Side-chain swaps in a minibinder for an Acinetobacter spore coat protein U domain

The target was a spore coat protein U domain-containing protein from Acinetobacter, and the sequence used may represent a single domain of it.

Target sequence: MQQSRAKLTSQIELLPSCSVNNNVVENNAANLNFGTIDFGEATTAFKGVLEASLVNNGNSGFQIECAGISTVKIIFGAGNNDSNIPVSFSQNYYHALSNGRDFIAYNLLYGLNKQVIKANEVFILNDMNNKKNIDIFGQAAHDGSRISRGEYKDIVPITIEF

The site ran along a strand near the target's N-terminus and took in neighboring loop and strand residues. The binder was a 73-residue miniprotein.

Starting binder sequence: DTLKSAYEKDNDGNIIIEATLTKKDGDYHSTIKLRDASGKVISIEQELDAEKDSLTLTFTYKDGKKLTLTLSD

This is the structural model for those sequences.
Amino acid sequence: MQQSRAKLTSQIELLPSCSVNNNVVENNAANLNFGTIDFGEATTAFKGVLEASLVNNGNSGFQIECAGISTVKIIFGAGNNDSNIPVSFSQNYYHALSNGRDFIAYNLLYGLNKQVIKANEVFILNDMNNKKNIDIFGQAAHDGSRISRGEYKDIVPITIEF
Amino acid sequence: DTLKSAYEKDNDGNIIIEATLTKKDGDYHSTIKLRDASGKVISIEQELDAEKDSLTLTFTYKDGKKLTLTLSD
Repeated sequence: MQQSRAKLTSQIELLPSCSVNNNVVENNAANLNFGTIDFGEATTAFKGVLEASLVNNGNSGFQIECAGISTVKIIFGAGNNDSNIPVSFSQNYYHALSNGRDFIAYNLLYGLNKQVIKANEVFILNDMNNKKNIDIFGQAAHDGSRISRGEYKDIVPITIEF
Repeated sequence: DTLKSAYEKDNDGNIIIEATLTKKDGDYHSTIKLRDASGKVISIEQELDAEKDSLTLTFTYKDGKKLTLTLSD
């Protein structure tokens, strides 16, 4: 009886990787799928501050997991309306919502301490051997001047560097 | 000499598994690159078919689900 043999050797490479909300993210790539902040409704002349939390699939904040690395950076990018922040808010607000005609200033806030996220600010996460929940809030502000009706939106991409 | 490769993507199109099979002097070598941030893969089984120069990989996840990749053609 003739026996034939074939040798198989294998190599497994566990590459550094992160996922956000159970989706793998590319290193240094801007991502838009972290969640949504819905400020609700207001009148066209509201005065004050609206606050809301980031939500993804009913959960507050976003979840991040990594393997093969212990430290990552979270980089908050530019919004689509950052050049049109209303003048009365432009010193303390880094983003704006727009309906295509008018603008409402807003900030993103990091963590339960609600630290204002400045333009292109970097946050460092350590101890990435566990799943982390990152709370993000938004605060939209208006001075009571009349603005047009419509849906005010903005998009801020987030980059994970690892 | 690379014979075959296969990959698995997530819902956003990111490659999370990439596998290659090469043959040299009648011997086979496989390379498996795994991006598994959640640590969900607990085992990888390999079944070689030397008559077809094919390799079947079975990934078992923590929740008991299995994923099969076949490197052929």

At the start, the binder's third strand paired with the target, with Y28, S30, I32 and L34 making backbone hydrogen bonds along target K7 to L15. From the fourth strand, binder I44 rested on target I12, while binder Q46 and L48 met target L8. All structures and outcomes here were computed, with a structure prediction model's score judging each design and no assay involved. Each round altered the best design so far, the incumbent, and was compared with it.

Round 1 made the swap A37P and brought a predicted gain. In the loop after the third strand, alanine had touched target C18 and C66 and hydrogen-bonded through its backbone to S17. Proline gave up that bond but lay against a wider patch of the target: S17, C18, S19, V24, E65 and C66. Its ring probably filled this surface better and may also have stiffened the loop. The P37 design became the incumbent.

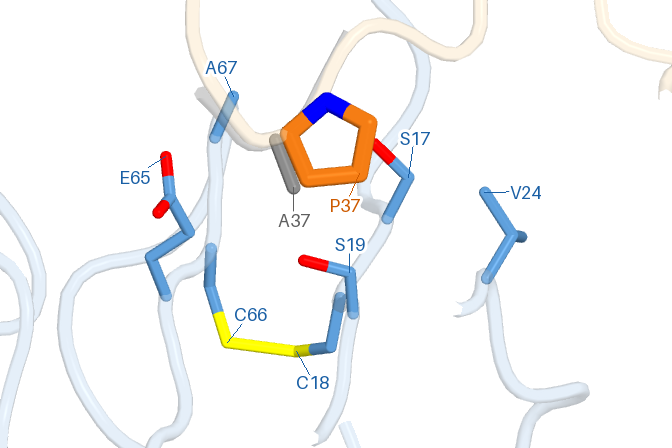
A37P near target S17, C18, S19, V24, E65 and C66, with the old side chain gray, the new one orange and target residues blue. These views use one predicted model apiece and draw its polar contacts as dashes; the text follows the consensus of the predictions, so the two can differ.

Round 2 combined D27E/P37A/G39L and was inferior by the score. Binder D27 had leaned on target K7, P37 had covered the patch around target C18, and G39 had made no lasting contact. The model could not place the variant with confidence, so there were no new contacts to interpret. Alanine at 37 had been compatible with docking at the start, which suggests that the other swaps contributed, perhaps through the loss of a flexible loop glycine. The incumbent stayed.

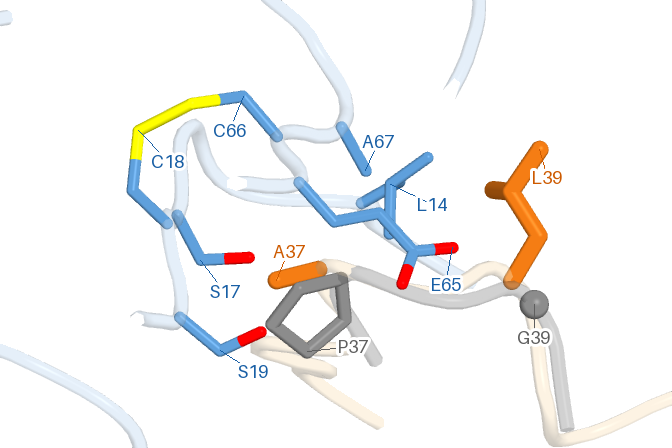
P37A and G39L near target S17, C18, S19, E65 and C66.

In round 3, Q46E left the score about level and was not kept. Glutamate, like glutamine, sat against target L8 and hydrogen-bonded to target S10, though binder H29 stopped resting on S10. The two side chains have similar shapes and both accept hydrogen bonds, which plausibly made them interchangeable.

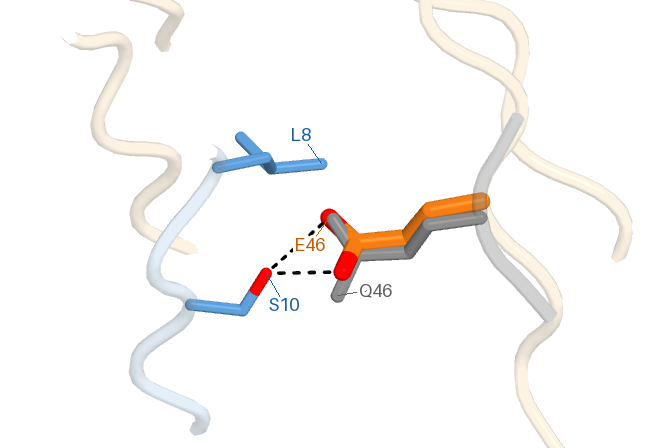
Q46E beside target L8 and S10.

T31N, in round 4, made no real predicted difference. Threonine on the third strand had only grazed target Q11 and E13, whereas asparagine hydrogen-bonded to E13. An exposed polar bond competes with water and may add little. The incumbent kept T31.

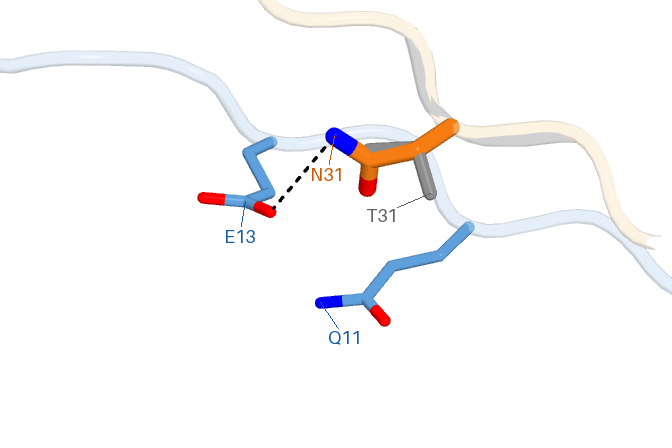
T31N beside target Q11 and E13.

Round 5 tried S30H, a predicted loss. Histidine retained serine's backbone pairing with target T9 and Q11 and its hydrogen bond to S10, and it also pressed against L8 and S10. However, binder H29 lost a hydrogen bond to target T9 and its packing on S10, and binder I44 came away from target I12. The ring seemed to crowd a spot suited to a small residue, so serine remained.

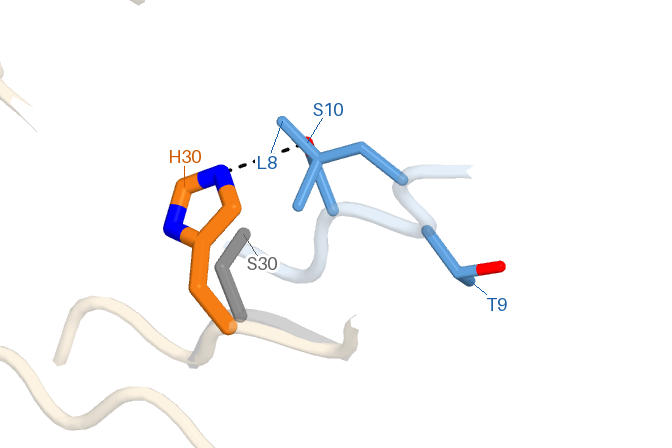
S30H beside target L8, T9 and S10.

With L21M in round 6, the prediction was essentially unchanged. Leucine on the second strand had just reached target L8, and methionine made no consistent contact with the target. So marginal a contact was apparently dispensable, and the incumbent stood.

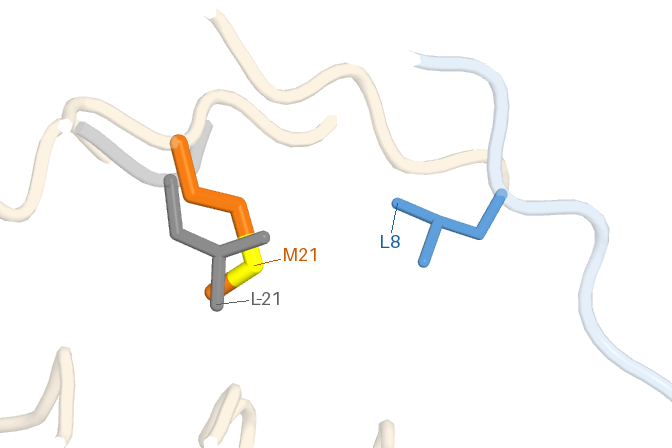
L21M near target L8.

Round 7 introduced Y28T, which proved inferior by the score. Tyrosine had covered target A6 and L8 and paired through its backbone with K7 and T9. Threonine held only the L8 contact and the T9 pairing. Binder D27 also left target K7, although binder I16 picked up target V24. The short side chain probably let this end of the strand pairing fray, and the swap was dropped.

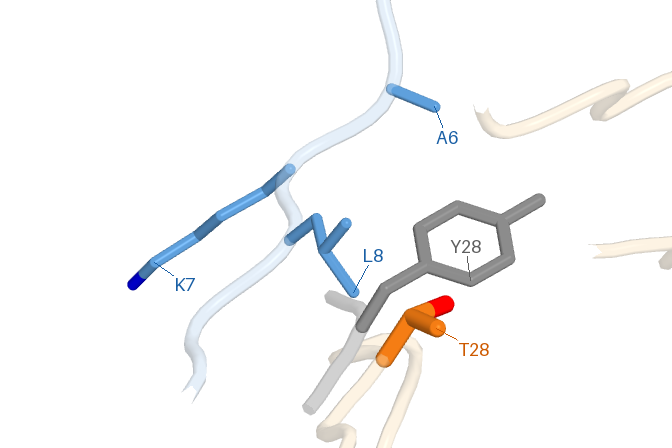
Y28T beside target A6, K7 and L8.

Round 8's swap, K66T, was neutral by the score. Neither lysine nor threonine at this sixth-strand position engaged the target, so removing the charge had no evident bearing on the interface. The binder kept its lysine.

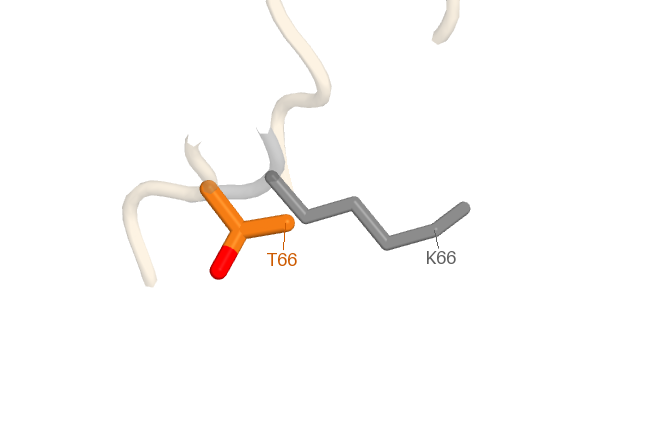
K66T, with no target residue near enough to be drawn.

In round 9, K33Q scored about even with the incumbent and was set aside. Lysine on the third strand had lain across target E13 and L15. Glutamine did the same and added a hydrogen bond to E13. The positive charge therefore seemed unnecessary, even beside an acidic target residue.

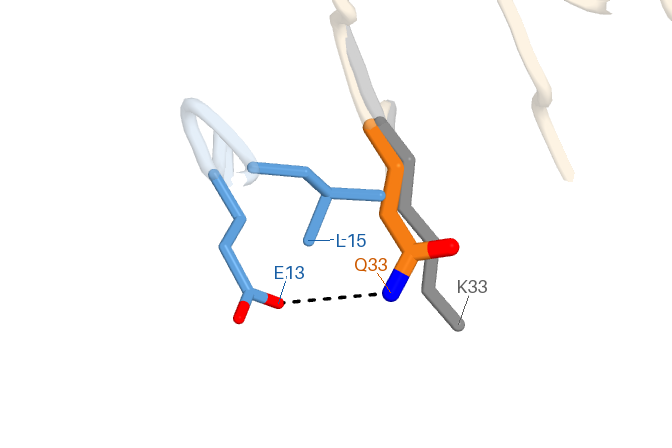
K33Q beside target E13 and L15.

Y28F followed in round 10, with no appreciable predicted change. Phenylalanine preserved tyrosine's packing on target A6 and L8 and its backbone bonds to K7 and T9, while binder D27 gained a hydrogen bond to the target's K7 backbone. Taken with the threonine result, this suggested that the ring mattered and the hydroxyl did not. The incumbent retained tyrosine.

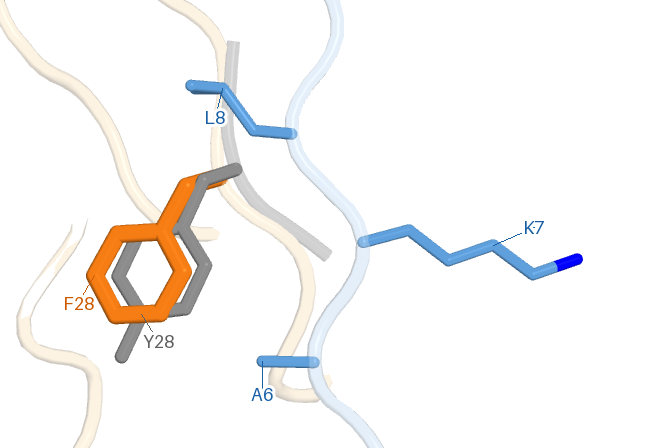
Y28F beside target A6, K7 and L8.

Round 11 tested T70I, and the score hardly moved. This sixth-strand position stayed clear of the target with either residue, leaving the more hydrophobic isoleucine no target surface to cover. The swap was not carried forward.

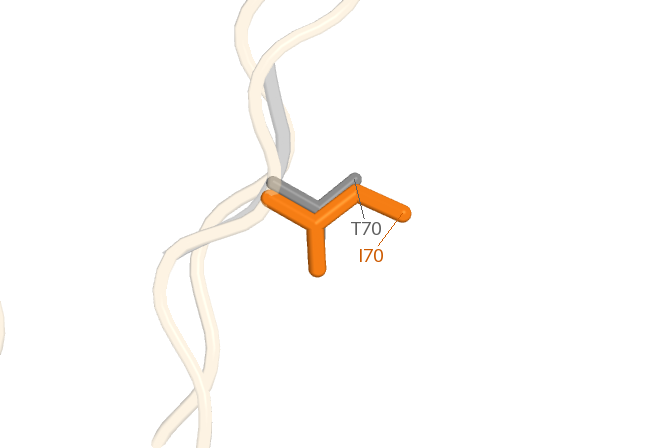
T70I, with no target residue within drawing range.

S38Y, in round 12, produced a predicted loss. Serine, next to P37 in the binder loop, had lightly brushed target E65. With tyrosine there, the model found no reliable arrangement of the complex. A bulky ring may have obstructed the loop's approach, though no modelled contacts were available to confirm that. Serine stayed.

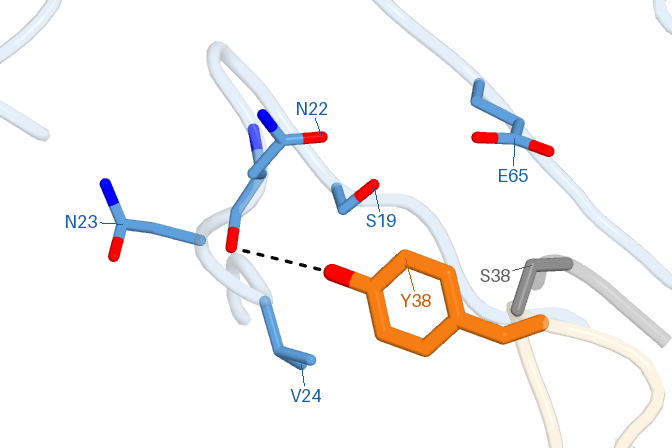
S38Y near target S19, N22, N23, V24 and E65.

Round 13 made the swap I44V and came out roughly tied. Isoleucine had packed against target I12, which the shorter valine only skimmed. Close packing at this fourth-strand position did not appear essential, but the incumbent kept I44.

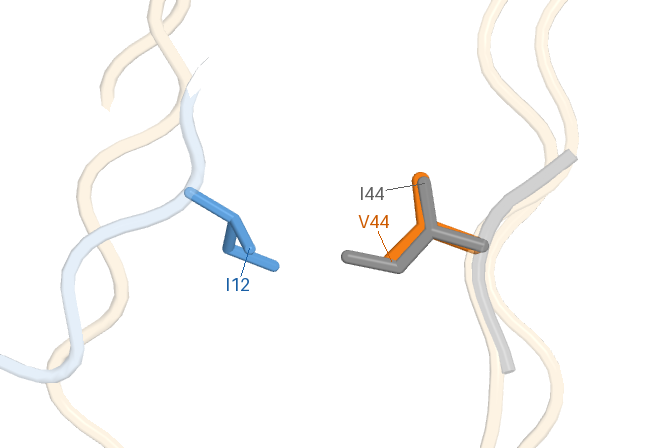
I44V beside target I12.

Round 14 combined T2K/A6L/Q46E and was superior by the score. Binder positions 2 and 6, on the first strand, had no persistent target contact before or after. E46 reproduced glutamine's contacts with target L8 and S10, and binder H29 again stopped resting on S10. The additions lay elsewhere: binder Y7 hydrogen-bonded to target E26, and binder K9 and I16 settled against target V24.

Since Q46E alone had been neutral, the first-strand swaps may have helped indirectly by adjusting how that side of the binder sat. Lysine and leucine were not tested separately, and an effect requiring the combination remained possible. All three swaps entered the incumbent.

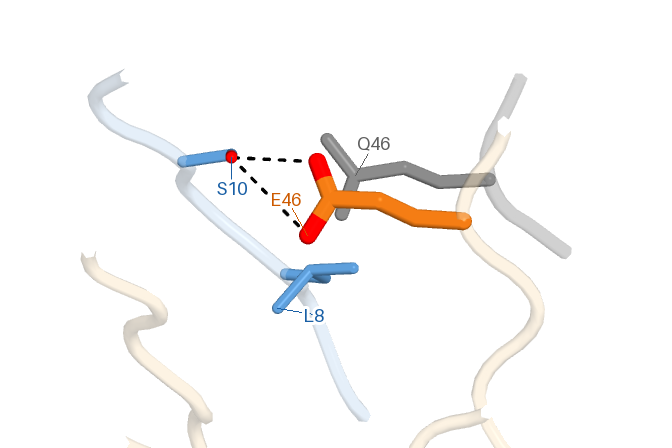
Q46E beside target L8 and S10.

In round 15, N14D/I32V/K33D gave no clear predicted gain or loss. Binder N14 had bonded to the target's V24 backbone in the starting design, but by now it only skirted N22 and V24, as did aspartate. V32 kept isoleucine's backbone pairing with target Q11 and E13 and its packing on I12. D33 still touched target L15, but replaced lysine's packing on E13 with a close approach of two negative charges.

Binder K9, S38 and E46 also lost contacts with target V24, E65 and L8, respectively. Either these changes cost little or the swaps offset one another. None was kept.

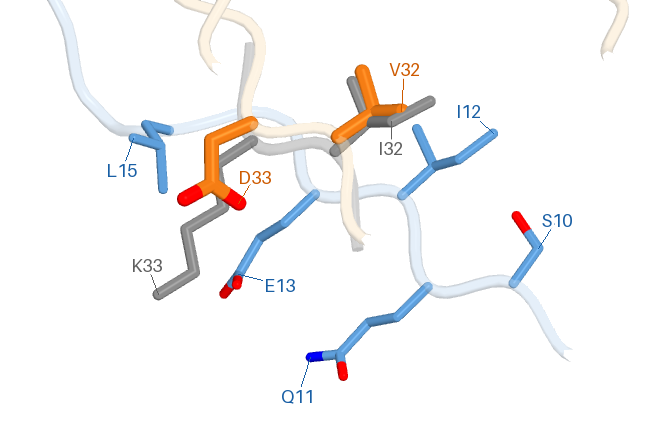
I32V and K33D near target Q11, I12, E13 and L15.

Round 16 tried N14S and yielded a predicted gain. Like asparagine, serine in this binder loop made only glancing contact with target N22 and V24. Binder K9 left target V24, and binder S38 lost a hydrogen bond to target E65, so the contacts did not explain the result. A smaller side chain may simply have suited the loop's shape. S14 joined the incumbent.

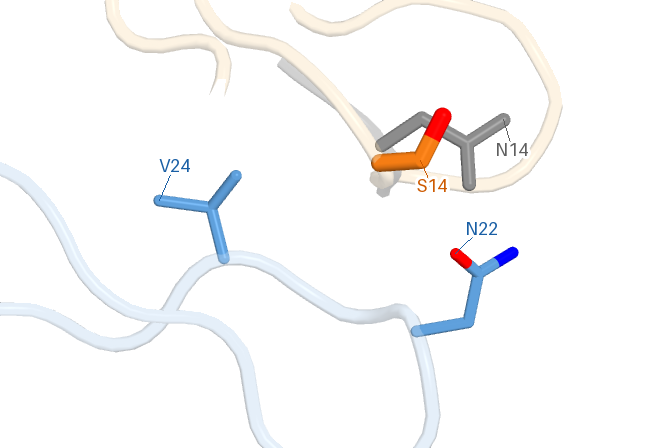
N14S near target N22 and V24.

D12E, in round 17, was on a par with the incumbent. Both acidic residues sat at the fringe of target N22 and N23, and glutamate's extra reach found no firmer contact from this loop. Aspartate remained.

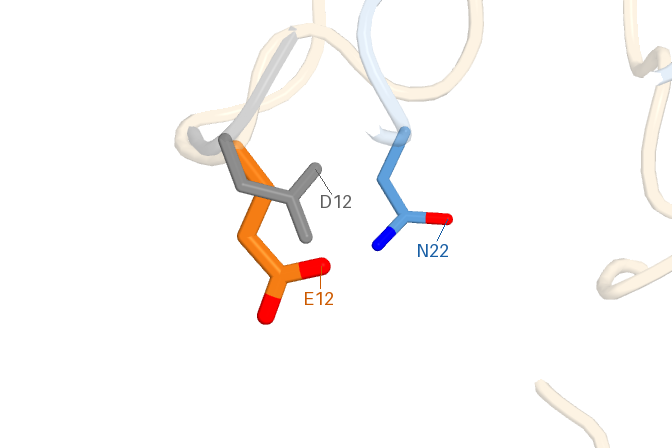
D12E near target N22.

In round 18, E51R left the score much as it was. Neither residue at this loop position held a contact with the target, which probably explains why reversing the charge mattered so little. The swap was not adopted.

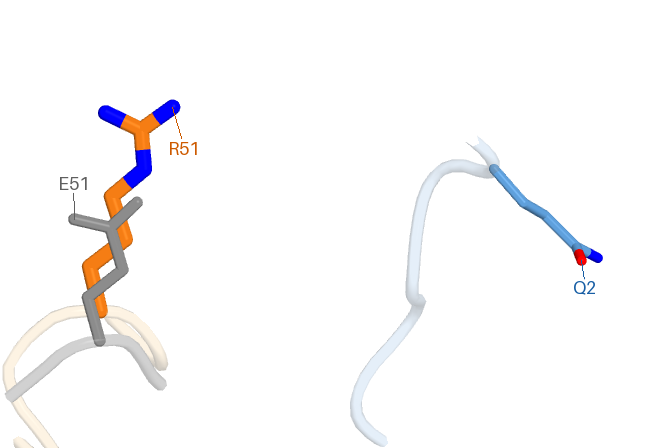
E51R near target Q2.

The best design overall came from round 16 and carried T2K/A6L/N14S/A37P/Q46E. It was far superior to the start by the score, and its interface was predicted with confidence.

Final binder sequence: DKLKSLYEKDNDGSIIIEATLTKKDGDYHSTIKLRDPSGKVISIEEELDAEKDSLTLTFTYKDGKKLTLTLSD

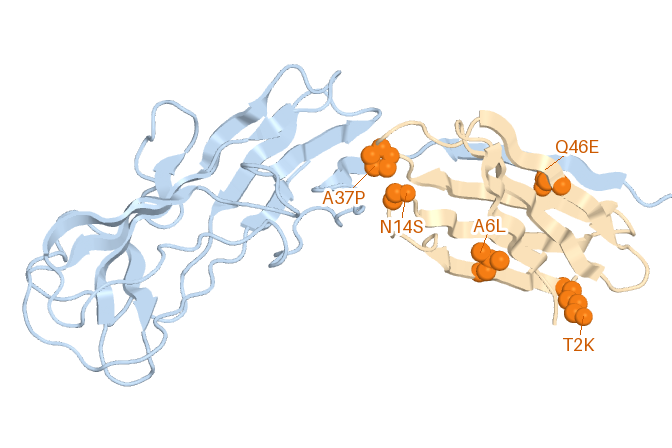
The final complex, with the target pale blue, the binder pale orange and side chains that differ from the start shown as orange spheres.

Against this target, the predictions favored a binder strand paired with target K7 to L15, anchored through the backbones of binder positions 28, 30, 32 and 34. They preferred an aromatic ring at 28 over target A6 and L8, and a small serine at 30 beside target S10. In the final model, binder I32 and I44 covered target I12, L34 covered target L14, and L48 covered target L8. Valine was tolerated at 44 and, within a combined swap, at 32. Either glutamine or glutamate served at 46 to bond with target S10.

Beyond the paired strand, the predictions favored proline at binder 37 against target S17 to S19 and V24, and serine over asparagine at 14. Target V24 also met the backbone of binder G13 and the side chain of I16 in the final model. Lysine at 2 and leucine at 6 were supported only together with E46.

Added hydrogen bonds to target E13 and single swaps away from the interface brought no predicted benefit. The changes the predictions argued against were shrinking the ring at binder 28 to threonine, putting bulk at 30 or 38, and the D27E/P37A/G39L combination.